An aspartate at the end of a helix, just before a loop rich in glycine and threonine, marked the binding site on this target, a bacterial RNA polymerase sigma-70 region 4 domain-containing protein. The binder was a nanobody, numbered here sequentially along its chain.

Target sequence: MDISQALQTVRSLADGTDPITGEVFPDDSPYQHPRVIRSLYEAVKALERAEEKQRREHRLPGNAGKAWNDEEDKLLVERFDAAMSTKELAQQHNRTEGAVQARLEKLGKLPLTTRPRFADRPFSTNGQGRAS

Starting nanobody: EVQLQASGGGFVQPGGSLRLSCAASGSTFSTYKIGWFRQAPGKEREFVSAIGPANYPYSYYADSVKGRFTISRDNSKNTVYLQMNSLRAEDTATYYCAPNSARLLRRKDGYWGQGTQVTVSS

Here is the predicted structure of the unmutated complex.
């Protein structure tokens, strides 16, 4: 069971509905007791944080956050000098476009920018409404 | 708060089909679980079907309607549908849509509305 499936199950319980049948639990069920409901909402919050962490790890390119080394720098410059776009470079190096642009700026291949760098782009996959 | 309105009922012969609609207003429709319920005269209201929120729209069916009814949602239209096929006389009831949540279903003011009548008769 992945985190997303577990989250949906616990959300159903917190909302007083049986996650197997879809029906509301009887009034005398433990799942209708306020203390249980409150505790399940805390569990929902914990699972939401875990889901977000997993999404960040899976959506970042494999080299995101890793240091650049001399071998990768050389390859980056060779590809840039061969007119490979920043988007293509990001794909080839398993990094964000912002990271590639920032590194090229540091290596002197692009002028330094006075505006926010693309490397500072936040994770955006949780912008849709999630009910807790 | 979400407001729901059921429509699409009518008369149909056994074996026939109808599609019910549950139209919503309100800013949070996509986060609600939506359920269909029905009540025949002299009987308690019973669960028919439910669908999860937009990002996890898992479908549930009462045993009596499995294989005959299909629930779906169109979040661009803020609408949930109940496609009812192979209708039988025992499906005759007033059908209601409501948020499928213990907290919302148990509120004094409810979400039951007027419902939509489905009559299956030869």
């Amino acid at each position: 069971m992945d985190i997303s499936q577990a989250l949906q199950t616990v959300r159903s319980l917190a909302d007083g509905t049986d996650p197997i049948t879809g029906e509301v639990f009887p009034d005398d069920s433990p799942y209708q007791h306020p203390r249980v409901i409150r505790s399940l909402y805390e569990a929902v919050k914990a699972l939401e944080r875990a889901e977000e962490k997993q999404r960040r790890e899976h959506r970042l390119p494999g080299n995101a956050g890793k240091a650049w080394n001399d071998e990768e720098d050389k390859l980056l410059v060779e590809r840039f000098d061969a007119a490979m776009s920043t988007k293509e470079l990001a794909q080839q190096h398993n990094r964000t476009e912002g990271a590639v642009q920032a590194r090229l700026e540091k290596l002197g291949k692009l002028p330094l920018t006075t505006r926010p760098r693309f490397a500072d782009r936040p994770f955006s996959t949780n912008g849709q409404g999630r009910a807790s | 708060e979400v407001q729901l309105q059921a429509s699409g009922g009518g008369f149909v012969q056994p074996g026939g089909s109808l599609r019910l609609s549950c139209a919503a207003s309100g800013s949070t429709f996509s986060t609600y679980k939506i359920g269909w319920f029905r009540q025949a005269p002299g009987k308690e209201r019973e669960f028919v079907s439910a669908i999860g929120p937009a990002n996890y729209p898992y479908s549930y069916y009462a045993d009596s309607v499995k294989g005959r009814f299909t629930i779906s949602r169109d979040n661009s239209k803020n609408t949930v549908y109940l496609q009812m096929n192979s209708l039988r006389a025992e499906d005759t009831a007033t059908y209601y849509c409501a948020p499928n949540s213990a907290r919302l279903l148990r509120r004094k003011d409810g979400y039951w509305g007027q419902g939509t009548q489905v009559t299956v008769s030869s």

All structures and changes in binding were computed, and none was checked by experiment.

That aspartate, target Asp15, initially met the binder's Lys33, Ser101 and Ala102, while binder framework residues Phe47 and Tyr60 lay along the adjoining loop. Each step mutated the best design so far, the incumbent, and was compared with it.

## Step 1: Y56G and A102I

Binder Tyr56, in CDR2, rested against target Gln8. Ala102, in CDR3, made a backbone-to-backbone hydrogen bond with target Asp15 and nestled against Gly16 and Val24. With Y56G and A102I, predicted affinity was far lower than the incumbent's. No reliable complex emerged. Glycine removed a ring and isoleucine may have crowded a close fit, but their effects could not be separated.

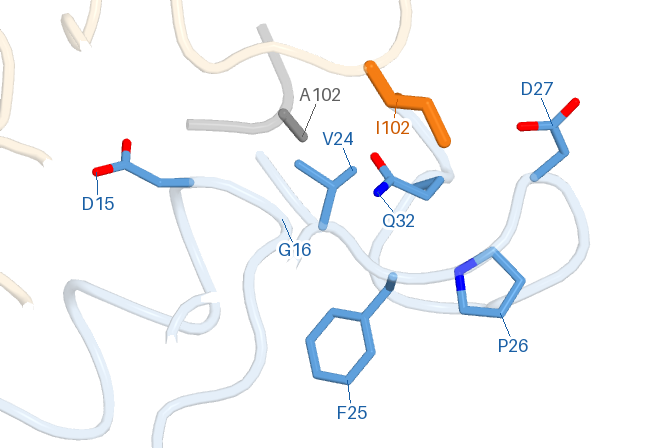
A102I near target Asp15, Gly16 and Val24, with the old side chain gray, the new one orange and target residues blue. Throughout, dashed lines are the polar contacts of just the one model drawn; the discussion ignores those that don't recur across predictions.

## Step 2: T31S and A102I

A102I was next paired with T31S, at a CDR1 position lacking steady target contact. In silico, affinity declined sharply, again without a credible binding mode. Since T31S was conservative, suspicion fell on the shared isoleucine, whose branched side chain probably needed more room than alanine.

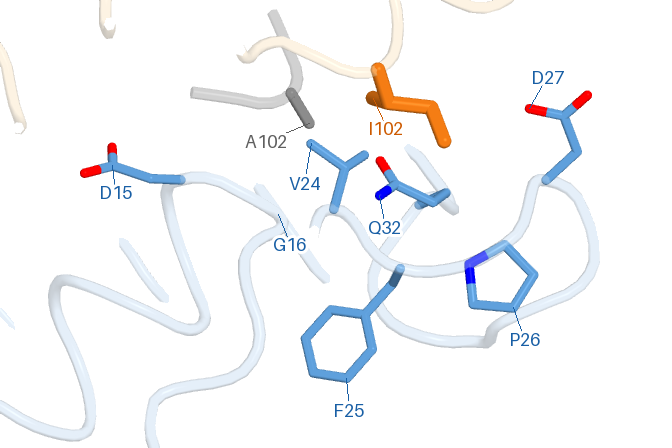
A102I beside target Asp15, Gly16 and Val24.

## Step 3: Y56F

Y56F removed the hydroxyl from the binder ring lying against target Gln8. Modelled binding seemed level with the incumbent's, and the mutation was not kept. Phenylalanine preserved the contact, suggesting that the hydroxyl added little here. Elsewhere, binder Arg103 gained a hydrogen bond to target Tyr41.

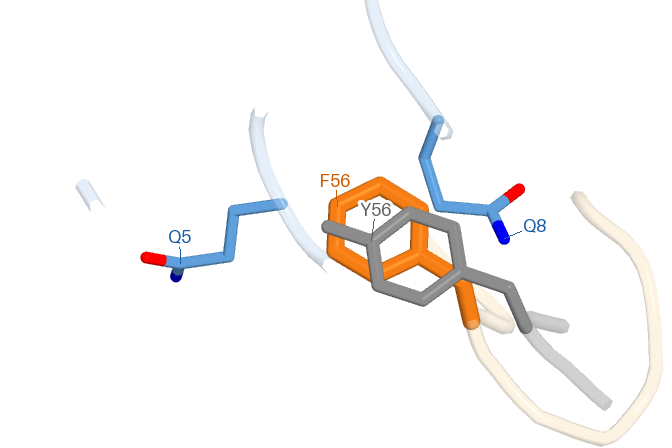
Y56F with target Gln5 and Gln8.

## Step 4: S101N

S101N replaced the CDR3 serine that hydrogen-bonded to target Asp15. The predicted outcome was an improvement, and this variant became the incumbent. Asparagine kept the bond and also pressed against Asp15, while binder Arg103 gained a hydrogen bond to the backbone of target Ala14. The larger amide probably filled the space better while still donating to the carboxylate.

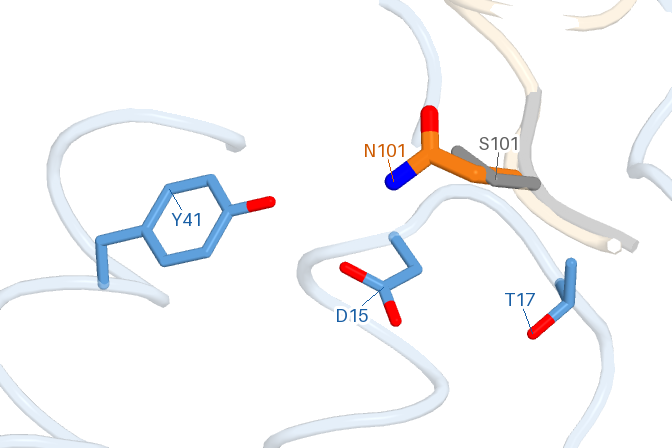
S101N with target Asp15, Thr17 and Tyr41.

## Step 5: K33R and R106S

Binder Lys33, in CDR1, formed a salt bridge with target Asp15 and a hydrogen bond with Thr17. Arg106, in CDR3, paired with target Asp27. K33R with R106S gave far lower predicted affinity, and the variant could not be placed with confidence. Serine could not replace the charge pair with Asp27, although a bulkier residue at 33 might also have hurt.

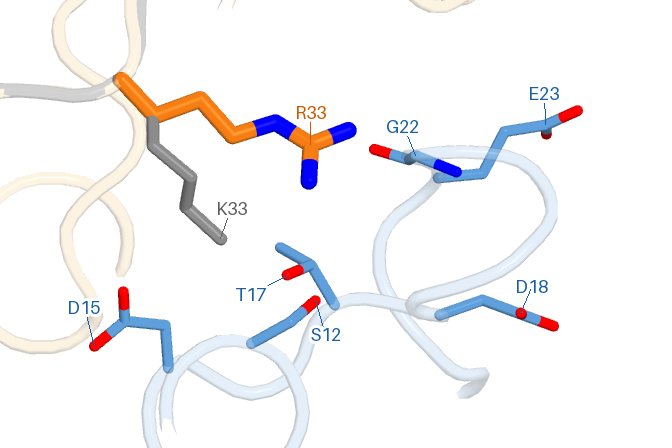
K33R, overlaid on the earlier design's pose, near target Asp15 and Thr17.

## Step 6: K33S and Y58I

K33S removed the lysine that engaged target Asp15 and Thr17, and Y58I replaced a CDR2 tyrosine with no steady contact. Computed affinity improved, and both mutations were carried forward. Neither new residue touched the target consistently, so the contacts did not explain the gain. The lysine's salt bridge was evidently dispensable in this combination.

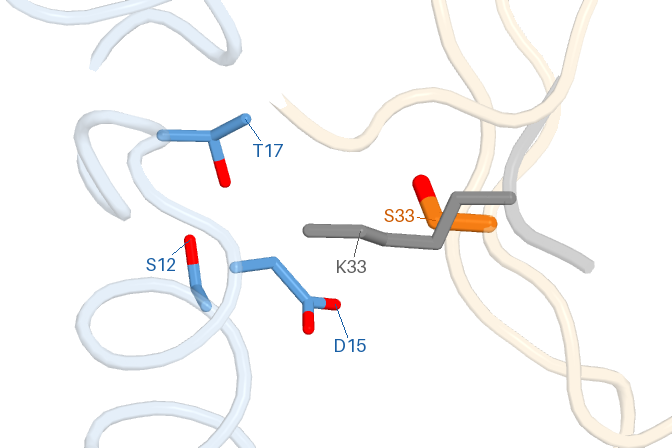
K33S near target Ser12, Asp15 and Thr17.

## Step 7: N101R and R106N

N101R replaced the binder asparagine bonded to target Asp15, and R106N the arginine paired with target Asp27. Predicted binding seemed much weaker than the incumbent's, and no dependable complex was found. Crowding beside Asp15, loss of the salt bridge or both could have been responsible.

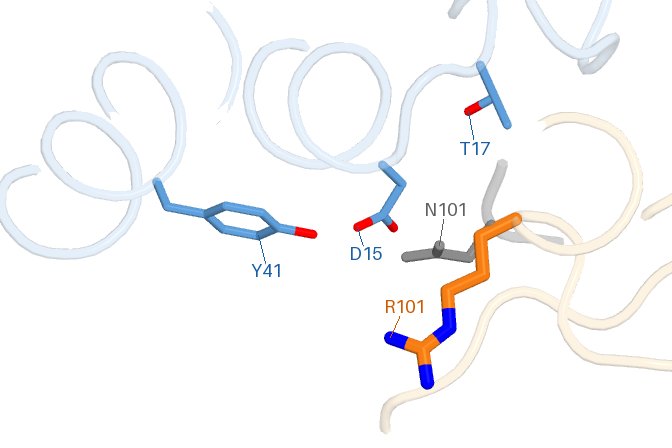
N101R, overlaid on the earlier design's pose, with target Asp15, Thr17 and Tyr41.

## Step 8: R103Y

Binder Arg103, in CDR3, hydrogen-bonded to target Tyr41 and the Ala14 backbone, and lay against Asp15 and Ile37. It alone was changed, by R103Y. The computed outcome was a steep decline, with no trustworthy pose. A rigid, neutral ring probably could not reproduce arginine's reach and spread of hydrogen-bond donors.

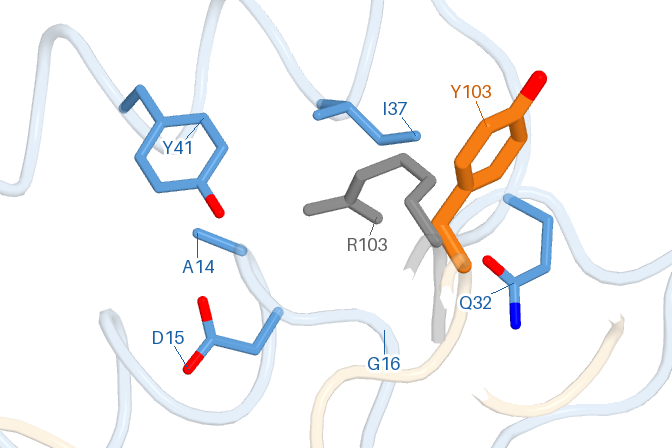
R103Y, overlaid on the earlier design's pose, among target Ala14, Asp15, Ile37 and Tyr41.

## Step 9: N100H

N100H altered the CDR3 asparagine that hydrogen-bonded to the backbone of target Gly22. Predicted affinity was lower than the incumbent's. Yet histidine kept that bond and touched Thr17 and Gly22, while binder Arg103 gained bonds to target Gln32 and the Asp15 backbone. The contacts left the decline unexplained.

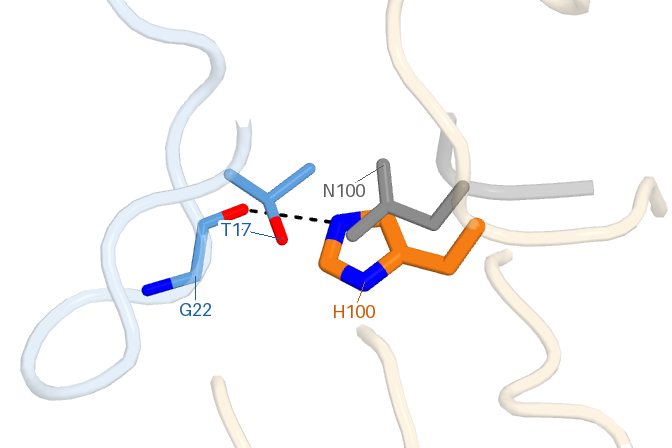
N100H against target Thr17 and Gly22.

## Step 10: Y56N and R106I

Y56N replaced the binder ring now resting on target Gln5 and Gln8, and R106I removed the partner of target Asp27. In silico, affinity fell heavily, and no convincing pose remained. Every replacement of Arg106 had now fared badly, which suggested that its charge mattered, but each had come with another mutation.

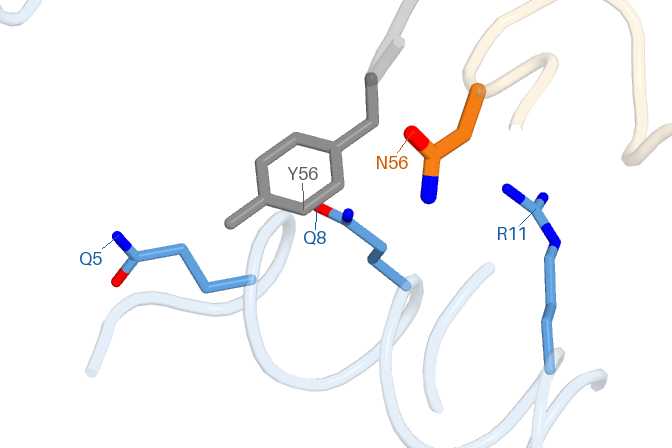
Y56N near target Gln5, Gln8 and Arg11.

## Step 11: Y56T and N101K

Y56T shortened the binder side chain against target Gln5 and Gln8, while N101K replaced the asparagine bonded to target Asp15. Modelled binding seemed weaker than the incumbent's. Threonine reached only Gln8, and lysine touched Asp15 without bonding to it. Binder Arg103 also lost its contacts with target Ala14, Asp15 and Ile37, perhaps disturbed by the long cation nearby.

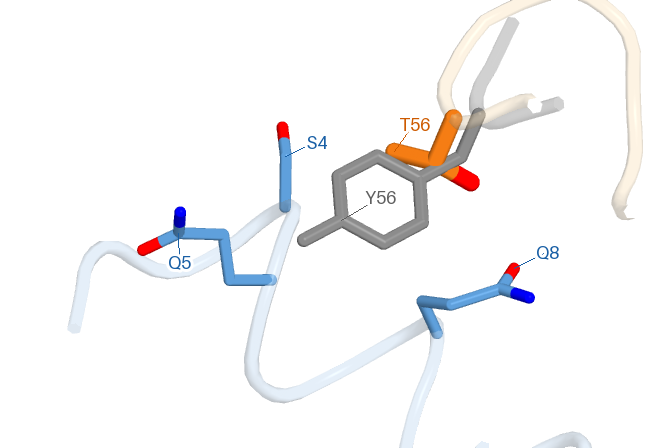
Y56T with target Ser4, Gln5 and Gln8.

## Step 12: T28S and P53Y

Binder Thr28, in CDR1, had no steady contact, and Pro53, in CDR2, only grazed target Gln8. They were changed by T28S and P53Y. The predicted outcome was an improvement, and both entered the incumbent.

Ser28 stayed clear of the target. Tyr53 lay along target Gln8, Arg11 and Ser12, hydrogen-bonding to Asp15 and to the backbone of Arg11 and Ser12. Binder Ile58 and Tyr60 also gained contact with Gln8. A ring with a polar tip plausibly suited this helix face, although the mutations were not tested separately here.

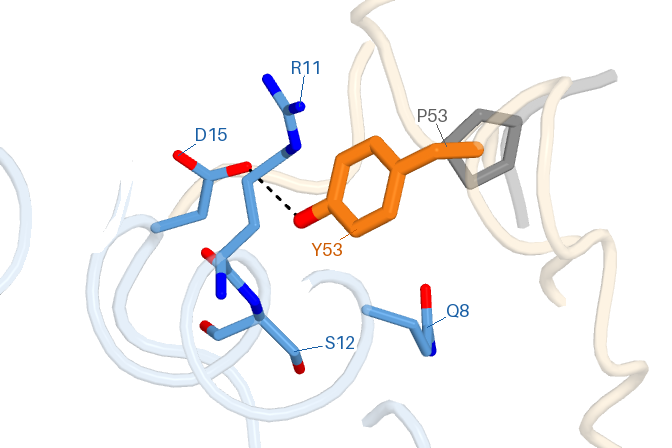
P53Y along target Gln8, Arg11, Ser12 and Asp15.

## Step 13: Y53N and L105F

Y53N replaced the tyrosine spanning the target helix, and L105F enlarged a CDR3 leucine that brushed target Val24. Predicted affinity was far lower. Phe105 settled against Val24, but Asn53 made no steady contact and the pose shifted. Binder Tyr56 lost target Gln5, and the hydrogen bonds from Tyr60 to Gln8 and Asn101 to Asp15 disappeared. Either substitution could have displaced the binder.

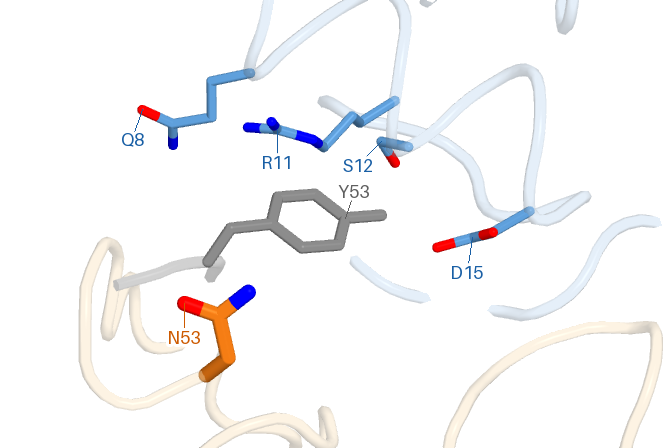
Y53N near target Gln8, Arg11, Ser12 and Asp15.

## Step 14: R103K

R103K kept a positive charge at the binder position touching target Ala14, Asp15, Ile37 and Tyr41. Computed affinity dropped steeply. Lysine held no steady contact, and binder Tyr53 and Ile58 lost target Ser12 and Gln8, respectively. Charge alone appeared insufficient, and arginine's flat guanidinium group was probably needed to bridge these partners.

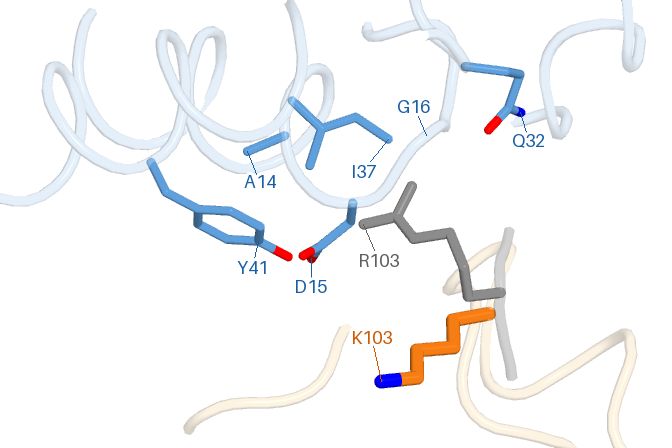
R103K among target Ala14, Asp15, Ile37 and Tyr41.

## Step 15: N100R and N101R

N100R and N101R replaced the binder asparagines bonded to the target's Gly22 backbone and Asp15. Predicted binding seemed far weaker. Arg100 kept the Gly22 bond and added one to Thr17, and Arg101 formed a salt bridge with Asp15. However, the pose shifted, pulling binder Ile58 and Tyr60 from target Gln8, and Ala102 from Val24. Accommodating the long side chains probably cost more than the new bonds returned.

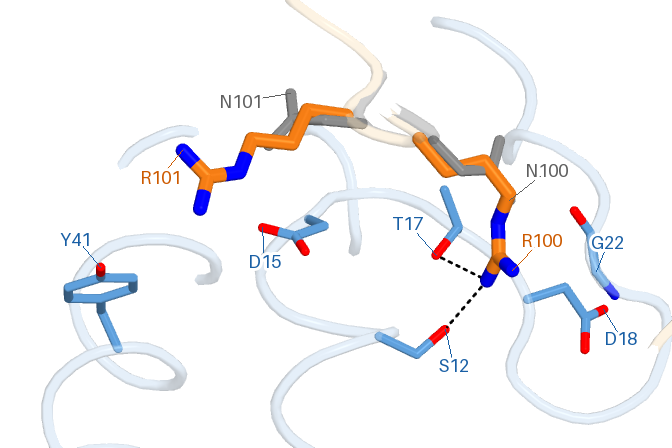
N100R and N101R with target Asp15, Thr17 and Gly22.

## Step 16: Y53L

Y53L put a nonpolar side chain in place of the tyrosine contacting target Gln8, Arg11, Ser12 and Asp15. The modelled outcome was a decline. Leucine touched only Gln8, which binder Ile58 and Tyr60 lost, although Asn101 gained a bond to target Tyr41. This single mutation supported a role for tyrosine's reach and hydroxyl.

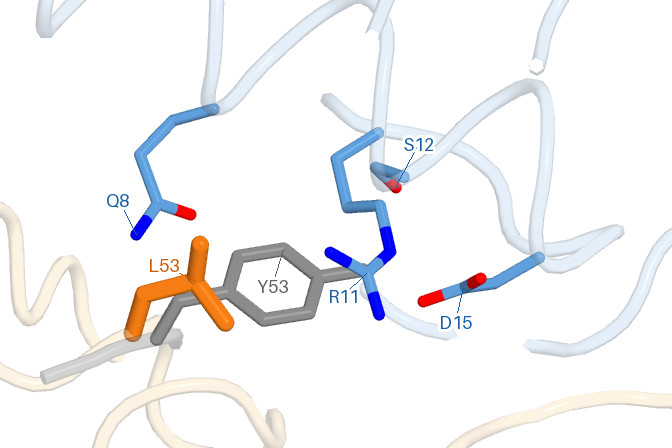
Y53L beside target Gln8, Arg11, Ser12 and Asp15.

## Step 17: T31D and N101K

T31D changed a binder threonine that now skimmed target Arg11, and N101K replaced the asparagine bonded to target Asp15. Predicted affinity was lower. Asp31 found no steady partner, and Lys101 again touched Asp15 without bonding. Binder Arg103 lost the same contacts as in step 11, which pointed to the shared lysine.

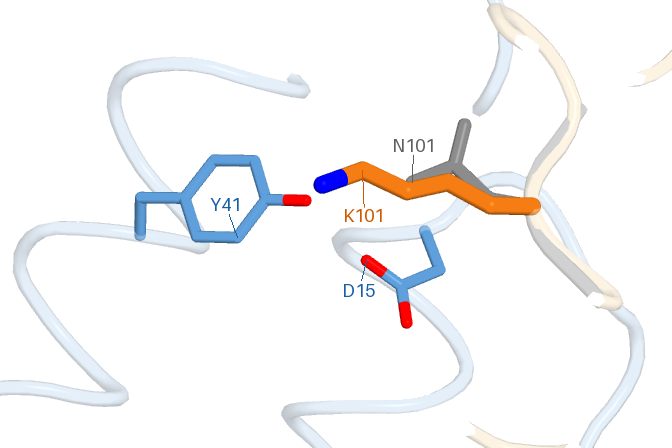
N101K with target Asp15 and Tyr41.

## Step 18: Y53H and Y56Q

Y53H replaced the binder tyrosine reaching from target Gln8 to Asp15. Y56Q replaced the one lying on Gln5 and Gln8, now hydrogen-bonded to Gln5. In silico, affinity declined. His53 touched only Arg11, while Gln56 lost Gln5 but kept Gln8, bonding to it through its own backbone. Binder Tyr60 lost its bond to Gln8, and Arg103 its contact with Asp15. The smaller pair probably covered the helix less well.

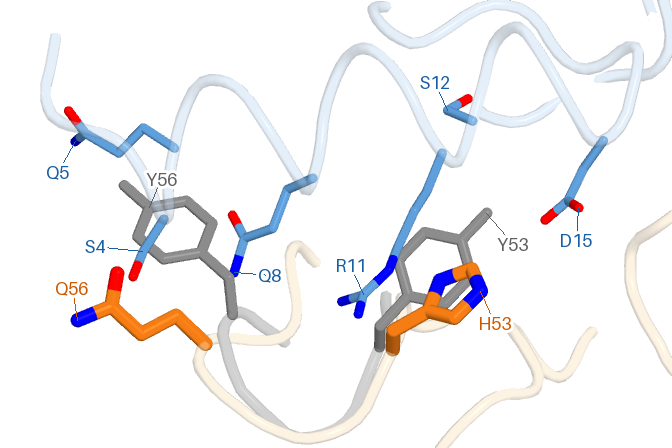
Y53H and Y56Q along target Gln5, Gln8, Arg11 and Asp15.

## What the target wanted

The best design came from step 12 and carried T28S, K33S, P53Y, Y58I and S101N. It was predicted to bind far better than the starting nanobody, with moderate confidence in its interface.

Final nanobody: EVQLQASGGGFVQPGGSLRLSCAASGSSFSTYSIGWFRQAPGKEREFVSAIGYANYPISYYADSVKGRFTISRDNSKNTVYLQMNSLRAEDTATYYCAPNNARLLRRKDGYWGQGTQVTVSS

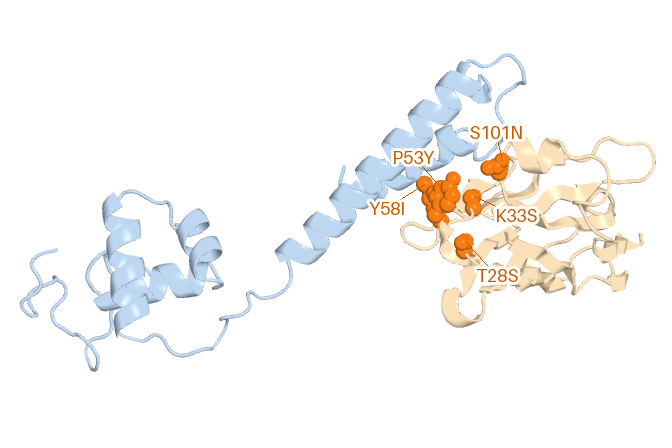
The final complex, with the target pale blue, the binder pale orange and the changed side chains as orange spheres.

Around target Asp15, the predictions favored a compact, neutral donor, asparagine, at binder position 101 and arginine specifically at 103. Along the helix, they favored tyrosine at 53 and tolerated either tyrosine or phenylalanine at 56. Asparagine suited position 100, facing the target loop. A small residue at 102 and arginine at 106, opposite target Asp27, also appeared preferable, though only paired mutations supported this. Binder Phe47 and Tyr60 covered the loop but were never varied.

The predictions argued against bulk at 100 and 102, long cations at 101 and smaller replacements for the CDR2 tyrosines at 53 and 56. They did not reward simply surrounding Asp15 with positive charge, and instead favored side chains that fitted without displacing their neighbors.